# Changing an antibody interface against a Sphingomonas McjB-domain protein

The target is a microcin J25-processing protein McjB C-terminal domain-containing protein from Sphingomonas, possibly just one domain of it.

Target sequence: MPFRTLCLQQAIAARTMLARRGINSVLHLGVRDPTDTALETHAWLDVGGLNVTGYPIDPALIEVGHFV

Starting antibody Fv, heavy and light chains: VH: QVQLQESGPGLVKPSQTLSLTCSFSGFSLSTRSVGVGWIRQPSGKGLEWLAYIGYGDYTEYNPSLKSRLTISKDTSKNQVSLKITSVTAADTAVYFCAREYLLQYDYWGQGTLVTVSS VL: DIQMTQSTSSLSASVGDRVTITCRASQRVDGFLAWYQQKPGKAVKLLIYYASNLQSGVPSRFSGSGSGTDYTLTISSLQQEDFATYFCQQAFSDEFTFGQGTKLEIK

Backbone model:
């Protein structure tokens, strides 16, 4: 299934740089339609509600997990 | 409200150590989300990032200048200091301190001119 | 380290013009890019963060775009108060770097 590799790579890179600064971030993973065989995924990162990467988020996405 | 102000010697002789202080208000370096960086600008030229200090003991330095730079903080006084050793005329610049919030500099001081001259 | 190049050192434009300022990184910075405005006698002002997000209090005529290595700042209808020098800055590495600046002169 196609995976938005750039958005995940961006989110992980930002999370690593923030962590080196002692800044906690939340990495989110979402899918558009979990029943679709062409599963469309997205990743985004925030810090205390502030958008860091992966924004704007399509409102049709369903968050399926997050990492603190 | 967030404010930062630089202070420095104005004039420094070559080979001496340049010491700068950033005094700030409206935030604390005990907070994980913020830090303070130093940026300089020679007359008529661009901005050069020098160093960063944030939560805990984390520091970063411009790698081309790292052997001459020391950044430190006094969290209780809301102060950050930068030392530059063995200065030359190439270190003549306006020096800014700025708050780094989530990987960008959202508040800057007005800058202080330092001239390196015999 | 990542070098940031602003190929135009100065440009002139009239009030009402659409102005575009460019910034190129020596390697991918993947949207980790900020734009700043510097006016004589004033504190430097953050305009755009993470390539395209407008900082609070910045007029909507400012916008940022780009990806990978190539980024632009656009002023959709130039105002007299926009006379300034504009810098890009990458935030993809731990050692931040700035472009050399583009001076915008109002005719």
């Amino acid at each position: 299934m196609p995976f938005r590799t750039l958005c995940l790579q961006q989110a992980i890179a930002a999370r690593t740089m923030l962590a080196r600064r002692g800044i906690n971030s939340v990495l989110h993973l979402g899918v558009r339609d979990p029943t679709d065989t062409a599963l469309e995924t997205h990743a985004w990162l925030d810090v205390g509600g502030l958008n860091v990467t992966g924004y704007p988020i399509d409102p049709a996405l369903i968050e399926v997990g997050h990492f603190v | 409200q967030v404010q930062l102000q630089e202070s420095g010697p104005g004039l420094v002789k070559p080979s001496q150590t340049l010491s700068l202080t950033c005094s700030f208000s409206g935030f604390s370096l005990s907070t994980r989300s913020v830090g303070v960086g130093w940026i300089r600008q020679p007359s008529g030229k661009g901005l050069e990032w020098l160093a960063y200090i944030g939560y805990g003991d984390y520091t970063e330095y411009n790698p081309s200048l790292k052997s001459r730079l020391t950044i430190s903080k006094d969290t209780s006084k809301n102060q950050v200091s930068l030392k530059i050793t063995s200065v030359t005329a190439a270190d003549t610049a306006v020096y800014f301190c700025a708050r780094e919030y989530l990987l960008q500099y959202d508040y800057w001081g007005q800058g202080t001119l330092v001239t390196v001259s015999s | 380290d990542i070098q940031m190049t602003q190929s135009t050192s100065s440009l002139s434009a009239s009030v009402g013009d659409r102005v575009t300022i460019t910034c190129r990184a020596s390697q991918r910075v993947d949207g980790f890019l900020a734009w700043y405005q510097q006016k004589p006698g004033k504190a430097v002002k953050l305009l755009i963060y993470y390539a395209s997000n407008l900082q609070s209090g910045v007029p909507s005529r400012f916008s940022g775009s780009g990806s990978g290595t190539d980024y632009t700042l656009t002023i959709s209808s130039l105002q007299q108060e926009d006379f300034a020098t504009y810098f890009c800055q990458q935030a993809f590495s731990d050692e931040f770097t700035f472009g050399q600046g583009t001076k915008l002169e109002i005719k």

Numbering runs sequentially along each chain, not by an antibody scheme, and binder residues are always marked heavy or light. Every structure and effect described here is computed, not measured.

The target site has a helical face bearing Q10, A13, A14, M17, L18, R20 and R21, a loop at G22 and I23, and strand residues V47, L50, V52 and T53. At the start, heavy L102 and L103 in CDR-H3 meet its hydrophobic residues, while light F32 spans helix and strand. Heavy E100 forms a salt bridge with target R21, and light D94 with target R20.

## Y to F at heavy position 101

The mutant with Y to F at heavy position 101 should bind about as avidly as the starting design. Either ring rests on target L50, suggesting that the hydroxyl adds little. The starting sequence remains the working design.

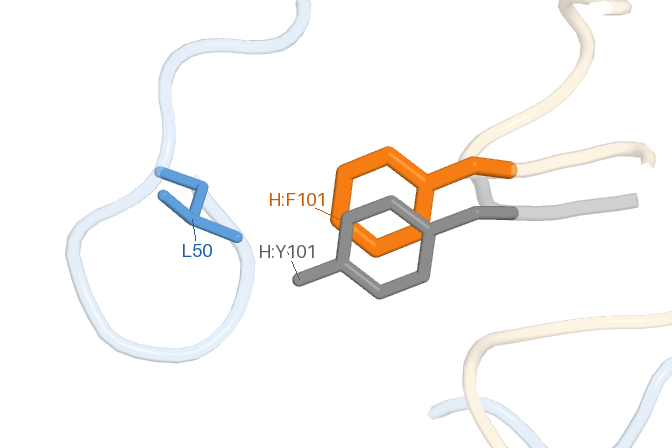
Y to F at heavy position 101 beside target L50, with the old side chain gray, the new one orange and the target blue. In every panel, a dashed line is a polar contact in that particular model; the text follows the consensus of the predictions, so the two can differ.

## Y to L at heavy position 58, F to Y at light position 32

This double mutant shows reduced predicted binding. Beforehand, heavy Y58 lies against target R20 and R21, and light F32 against target Q10, A14, M17 and T53. The mutant cannot be placed reliably, so contacts cannot explain the loss. Neither change is kept.

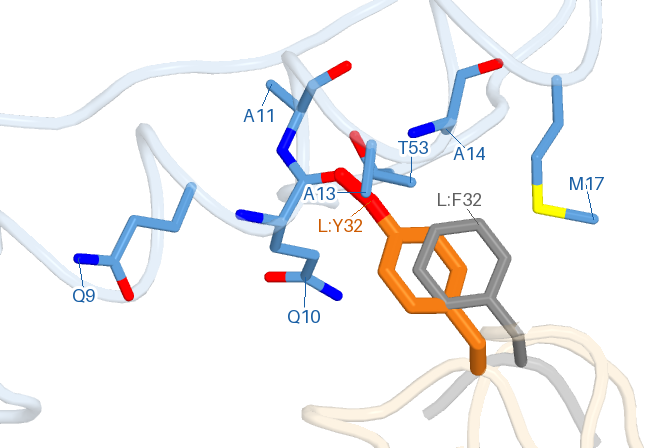
F to Y at light position 32, with target residues including Q10, A14, M17 and T53.

## E to D at heavy position 100

For E to D at heavy position 100, predicted binding is essentially flat. The shorter acid still forms the salt bridge with target R21, so charge seems to matter more than reach. The working design keeps glutamate.

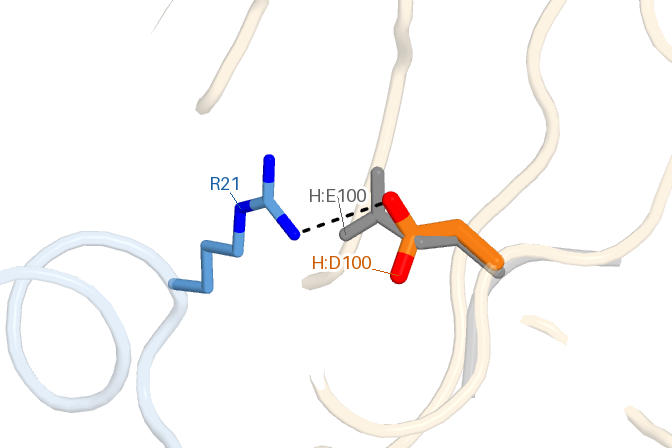
E to D at heavy position 100 beside target R21.

## G to N at light position 31, F to L at light position 32

These CDR-L1 changes yield a binder expected to grip more firmly than the working design. Light G31 grazes target Q10, whereas asparagine grazes target V52 and Y55. Light L32 keeps the ring's contacts with target A14 and T53 but trades Q10 and M17 for V52.

Elsewhere, heavy S33 gains a backbone hydrogen bond with target R21, and heavy E60 a salt bridge with target R20, while heavy L102 leaves target V47 and L50. The smaller leucine may let the antibody settle differently, but neither change can be credited alone. Both are carried forward.

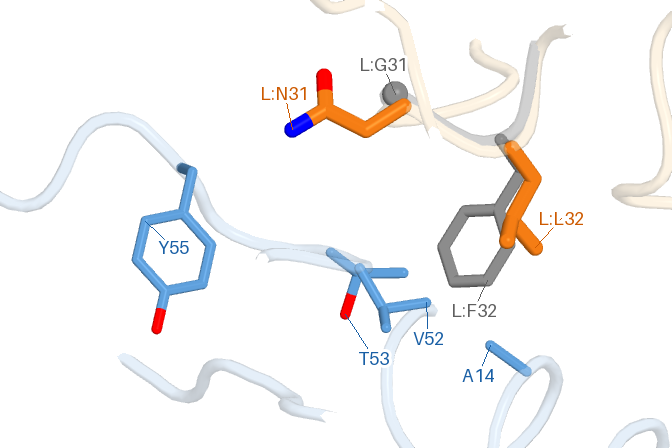
G to N at light position 31 and F to L at light position 32 near target A14, V52, T53 and Y55, with the old binder laid onto the new pose.

## S to Y at heavy position 33, L to H at heavy position 102

This pair of changes reduces predicted affinity. Heavy Y33 loses the serine's backbone hydrogen bond with target R21 and only brushes I23. Heavy H102 lies on target V47 and L50, whereas leucine lies on target I23. The lost bond or a polar ring among hydrophobic side chains could be responsible. Both changes are dropped.

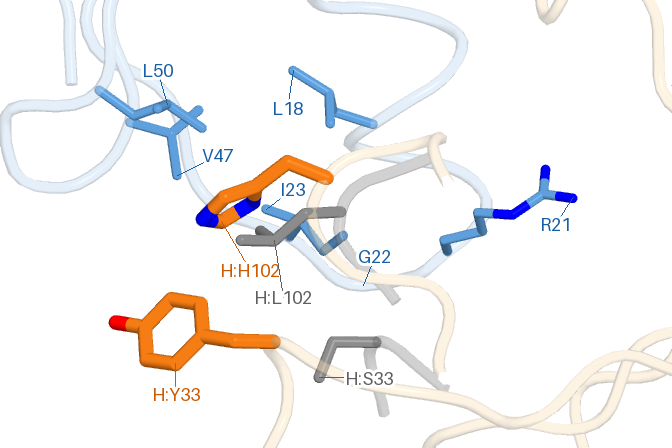
S to Y at heavy position 33 and L to H at heavy position 102, with target residues including R21, I23, V47 and L50.

## Y to Q at heavy position 58, L to W at heavy position 103

The binder with these changes should bind far less avidly than the working design. Heavy Y58 ordinarily hydrogen-bonds to target R20, and heavy L103 nestles against target M17, L18 and R21. Tryptophan may be too bulky there, but with two changes and no trustworthy model of the complex, the cause stays open. Neither is kept.

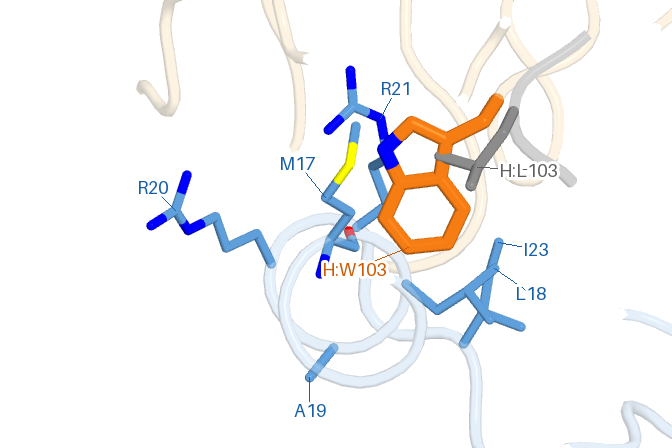
L to W at heavy position 103 near target M17, L18 and R21, with the mutant laid onto the earlier design's pose.

## L to F at heavy position 102

The mutant with L to F at heavy position 102 shows weaker computed binding. Leucine touches target I23, but the mutant's placement is too uncertain to tell what the ring does. Leucine stays.

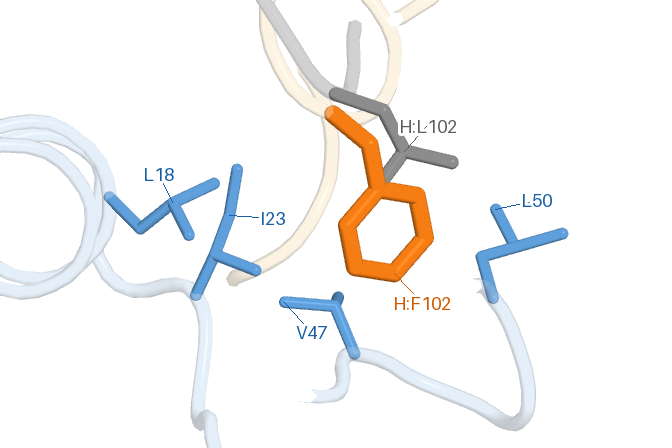
L to F at heavy position 102 near target L18, I23, V47 and L50.

## L to F at heavy position 103

With L to F at heavy position 103, predicted binding is sharply down. Leucine sits against target M17, L18 and R21, and the mutant has no dependable pose for comparison. The ring may fit poorly in these surroundings, and it is not adopted.

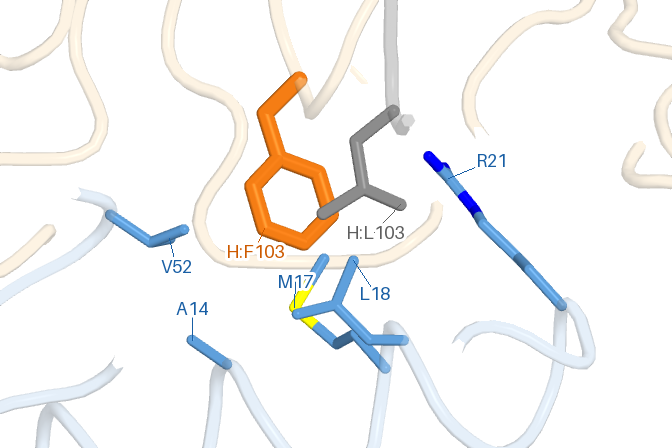
L to F at heavy position 103 near target A14, M17, L18, R21 and V52.

## F to H at light position 92

F to H at light position 92 yields a binder predicted to hold the target more firmly. Phenylalanine presses on target Q10, while histidine only skims target A13 and M17.

The pose shifts: heavy L102 regains target V47 and L50, and heavy Y58 regains target R21, although the heavy S33 hydrogen bond and heavy E60 salt bridge disappear. The benefit plausibly comes from this repositioning more than from histidine's own contacts. The change joins the working design.

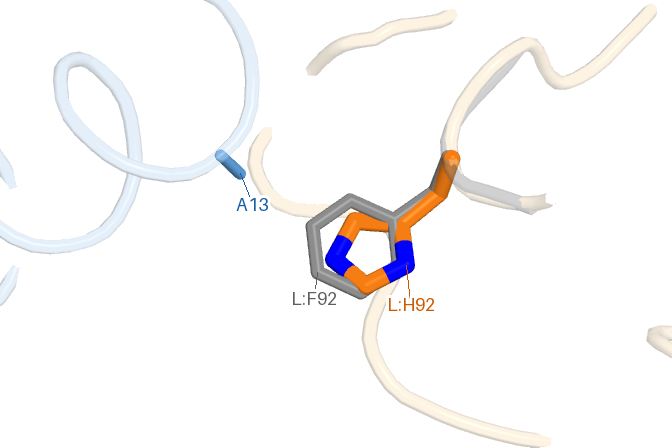
F to H at light position 92 beside target A13, with the old binder laid onto the new pose.

## V to A at heavy position 36, H to Y at light position 92

Together these changes lower modelled affinity. Neither residue at heavy position 36 makes lasting contact with the target. Light Y92 sits more fully on target A13 than histidine does, but light D30 loses target A13, light N31 loses target Q10, and heavy Y58 loses target R21. The larger ring may displace its neighbors, or alanine may alter the antibody's internal packing. Both are discarded.

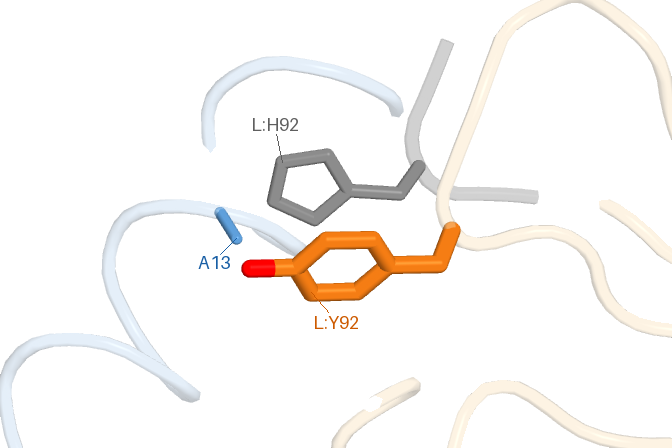
H to Y at light position 92 beside target A13.

## L to F at heavy position 102, with light H92 present

In this background, the mutant should bind less avidly than the working design. The ring keeps leucine's contacts with target L18, I23, V47 and L50 and adds G48, so the contacts do not explain the decline. The working design is unchanged.

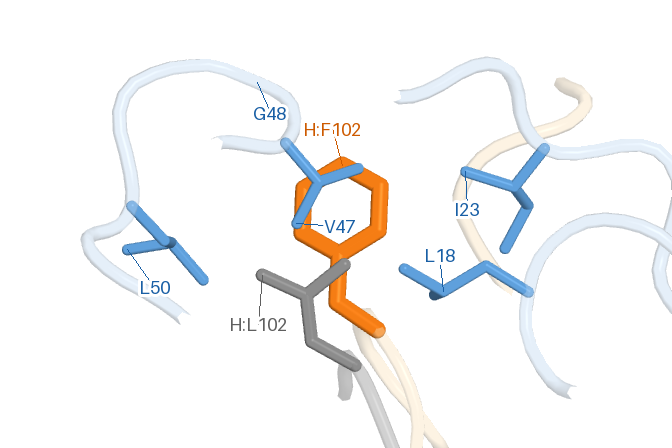
L to F at heavy position 102 near target L18, I23, V47, G48 and L50.

## L to F at heavy position 103, with light H92 present

This mutant shows greatly reduced predicted binding. The ring retains target M17, L18 and R21 and reaches A14, but light D30 loses target A13 and light F96 loses target R21. The added bulk may disturb the light chain's fit in this setting. Leucine is retained.

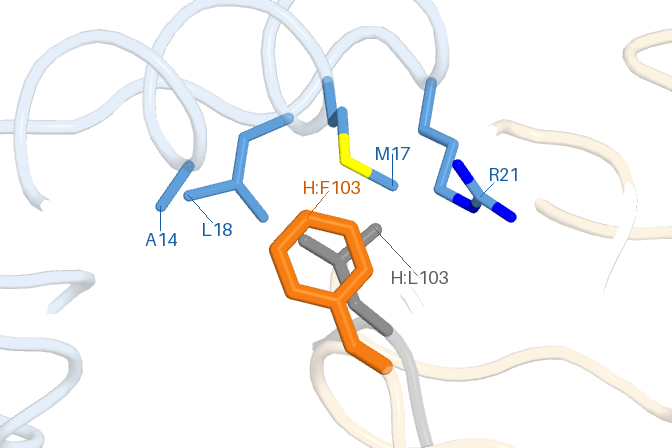
L to F at heavy position 103 near target A14, M17, L18 and R21.

## Y to F at heavy position 52

For Y to F at heavy position 52, expected binding is about level. Both rings lean on target R21, so the hydroxyl appears dispensable here. Heavy L102 loses target L50 without evident cost. Tyrosine stays.

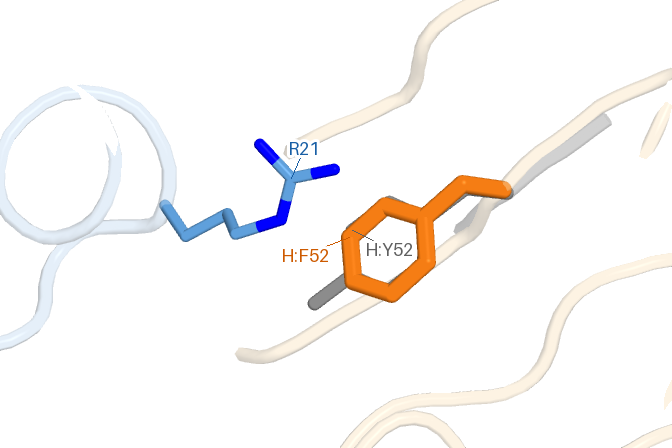
Y to F at heavy position 52 beside target R21.

## L to F at heavy positions 102 and 103

Making both changes yields a binder predicted to grip more firmly than the working design. Heavy F102 keeps target L18, V47 and L50 and exchanges I23 for V52. Heavy F103 adds target A14 to M17, L18 and R21.

Heavy R32 and Y55 now cover target I23, and heavy Y52 hydrogen-bonds to target R21, though heavy R32 loses its bond to the target G22 backbone. Each ring alone is unfavorable, so the gain depends on the pair, perhaps because together they seat the loop differently. Both are carried forward.

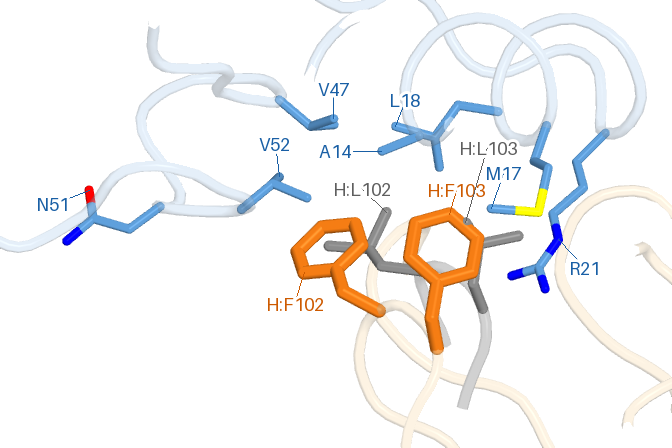
L to F at heavy positions 102 and 103, with target residues including A14, M17, L18, R21, V47 and V52.

## E to D at heavy position 100, with heavy F102 and F103 present

This change is roughly neutral for predicted affinity. Either acid pairs with target R21. Light D94 gains packing against target R20, while heavy Y55 loses target I23 and light S67 loses target L6. Glutamate is kept.

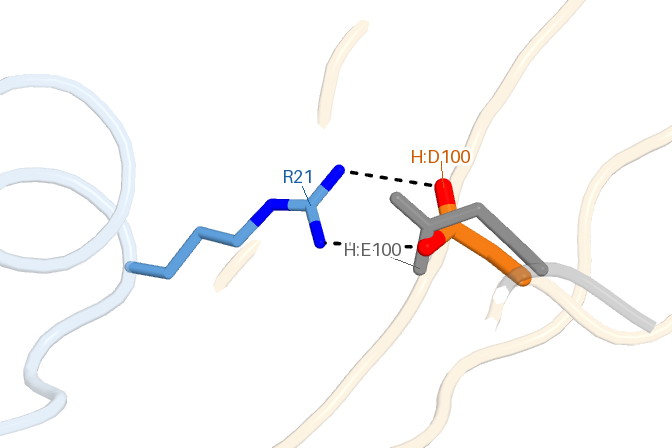
E to D at heavy position 100 beside target R21.

## What this target wants from a binder

The best design combines G to N at light position 31, F to L at light position 32, F to H at light position 92, and L to F at heavy positions 102 and 103. It is predicted to bind far better than the start, with moderate confidence in the modelled interface.

Final sequence: VH: QVQLQESGPGLVKPSQTLSLTCSFSGFSLSTRSVGVGWIRQPSGKGLEWLAYIGYGDYTEYNPSLKSRLTISKDTSKNQVSLKITSVTAADTAVYFCAREYFFQYDYWGQGTLVTVSS VL: DIQMTQSTSSLSASVGDRVTITCRASQRVDNLLAWYQQKPGKAVKLLIYYASNLQSGVPSRFSGSGSGTDYTLTISSLQQEDFATYFCQQAHSDEFTFGQGTKLEIK

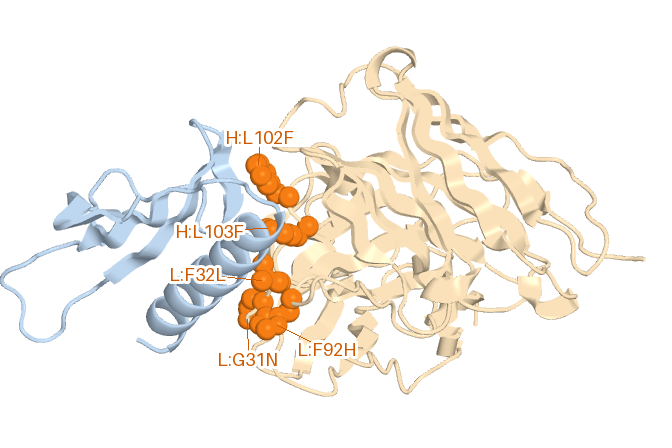
The final complex, with the target pale blue, the binder pale orange and side chains that differ from the start as orange spheres.

The predictions favor a hydrophobic center, with paired phenylalanines at heavy positions 102 and 103 covering target A14, M17, L18, V47, L50 and V52. Beside it, acids meet the arginines: E or D at heavy position 100 for target R21, and light D94 for target R20. Aromatic rings at heavy positions 52 and 58 pack against this arginine pair.

On the light chain, the predictions favor modest side chains: light N31 and L32 together by target Q10 and A13, and histidine over phenylalanine at light position 92. They argue against a lone phenylalanine at heavy position 102 and especially at 103. Histidine at heavy 102, tryptophan at heavy 103 and removal of the heavy Y58 ring also deserve caution, although each is seen only alongside another change.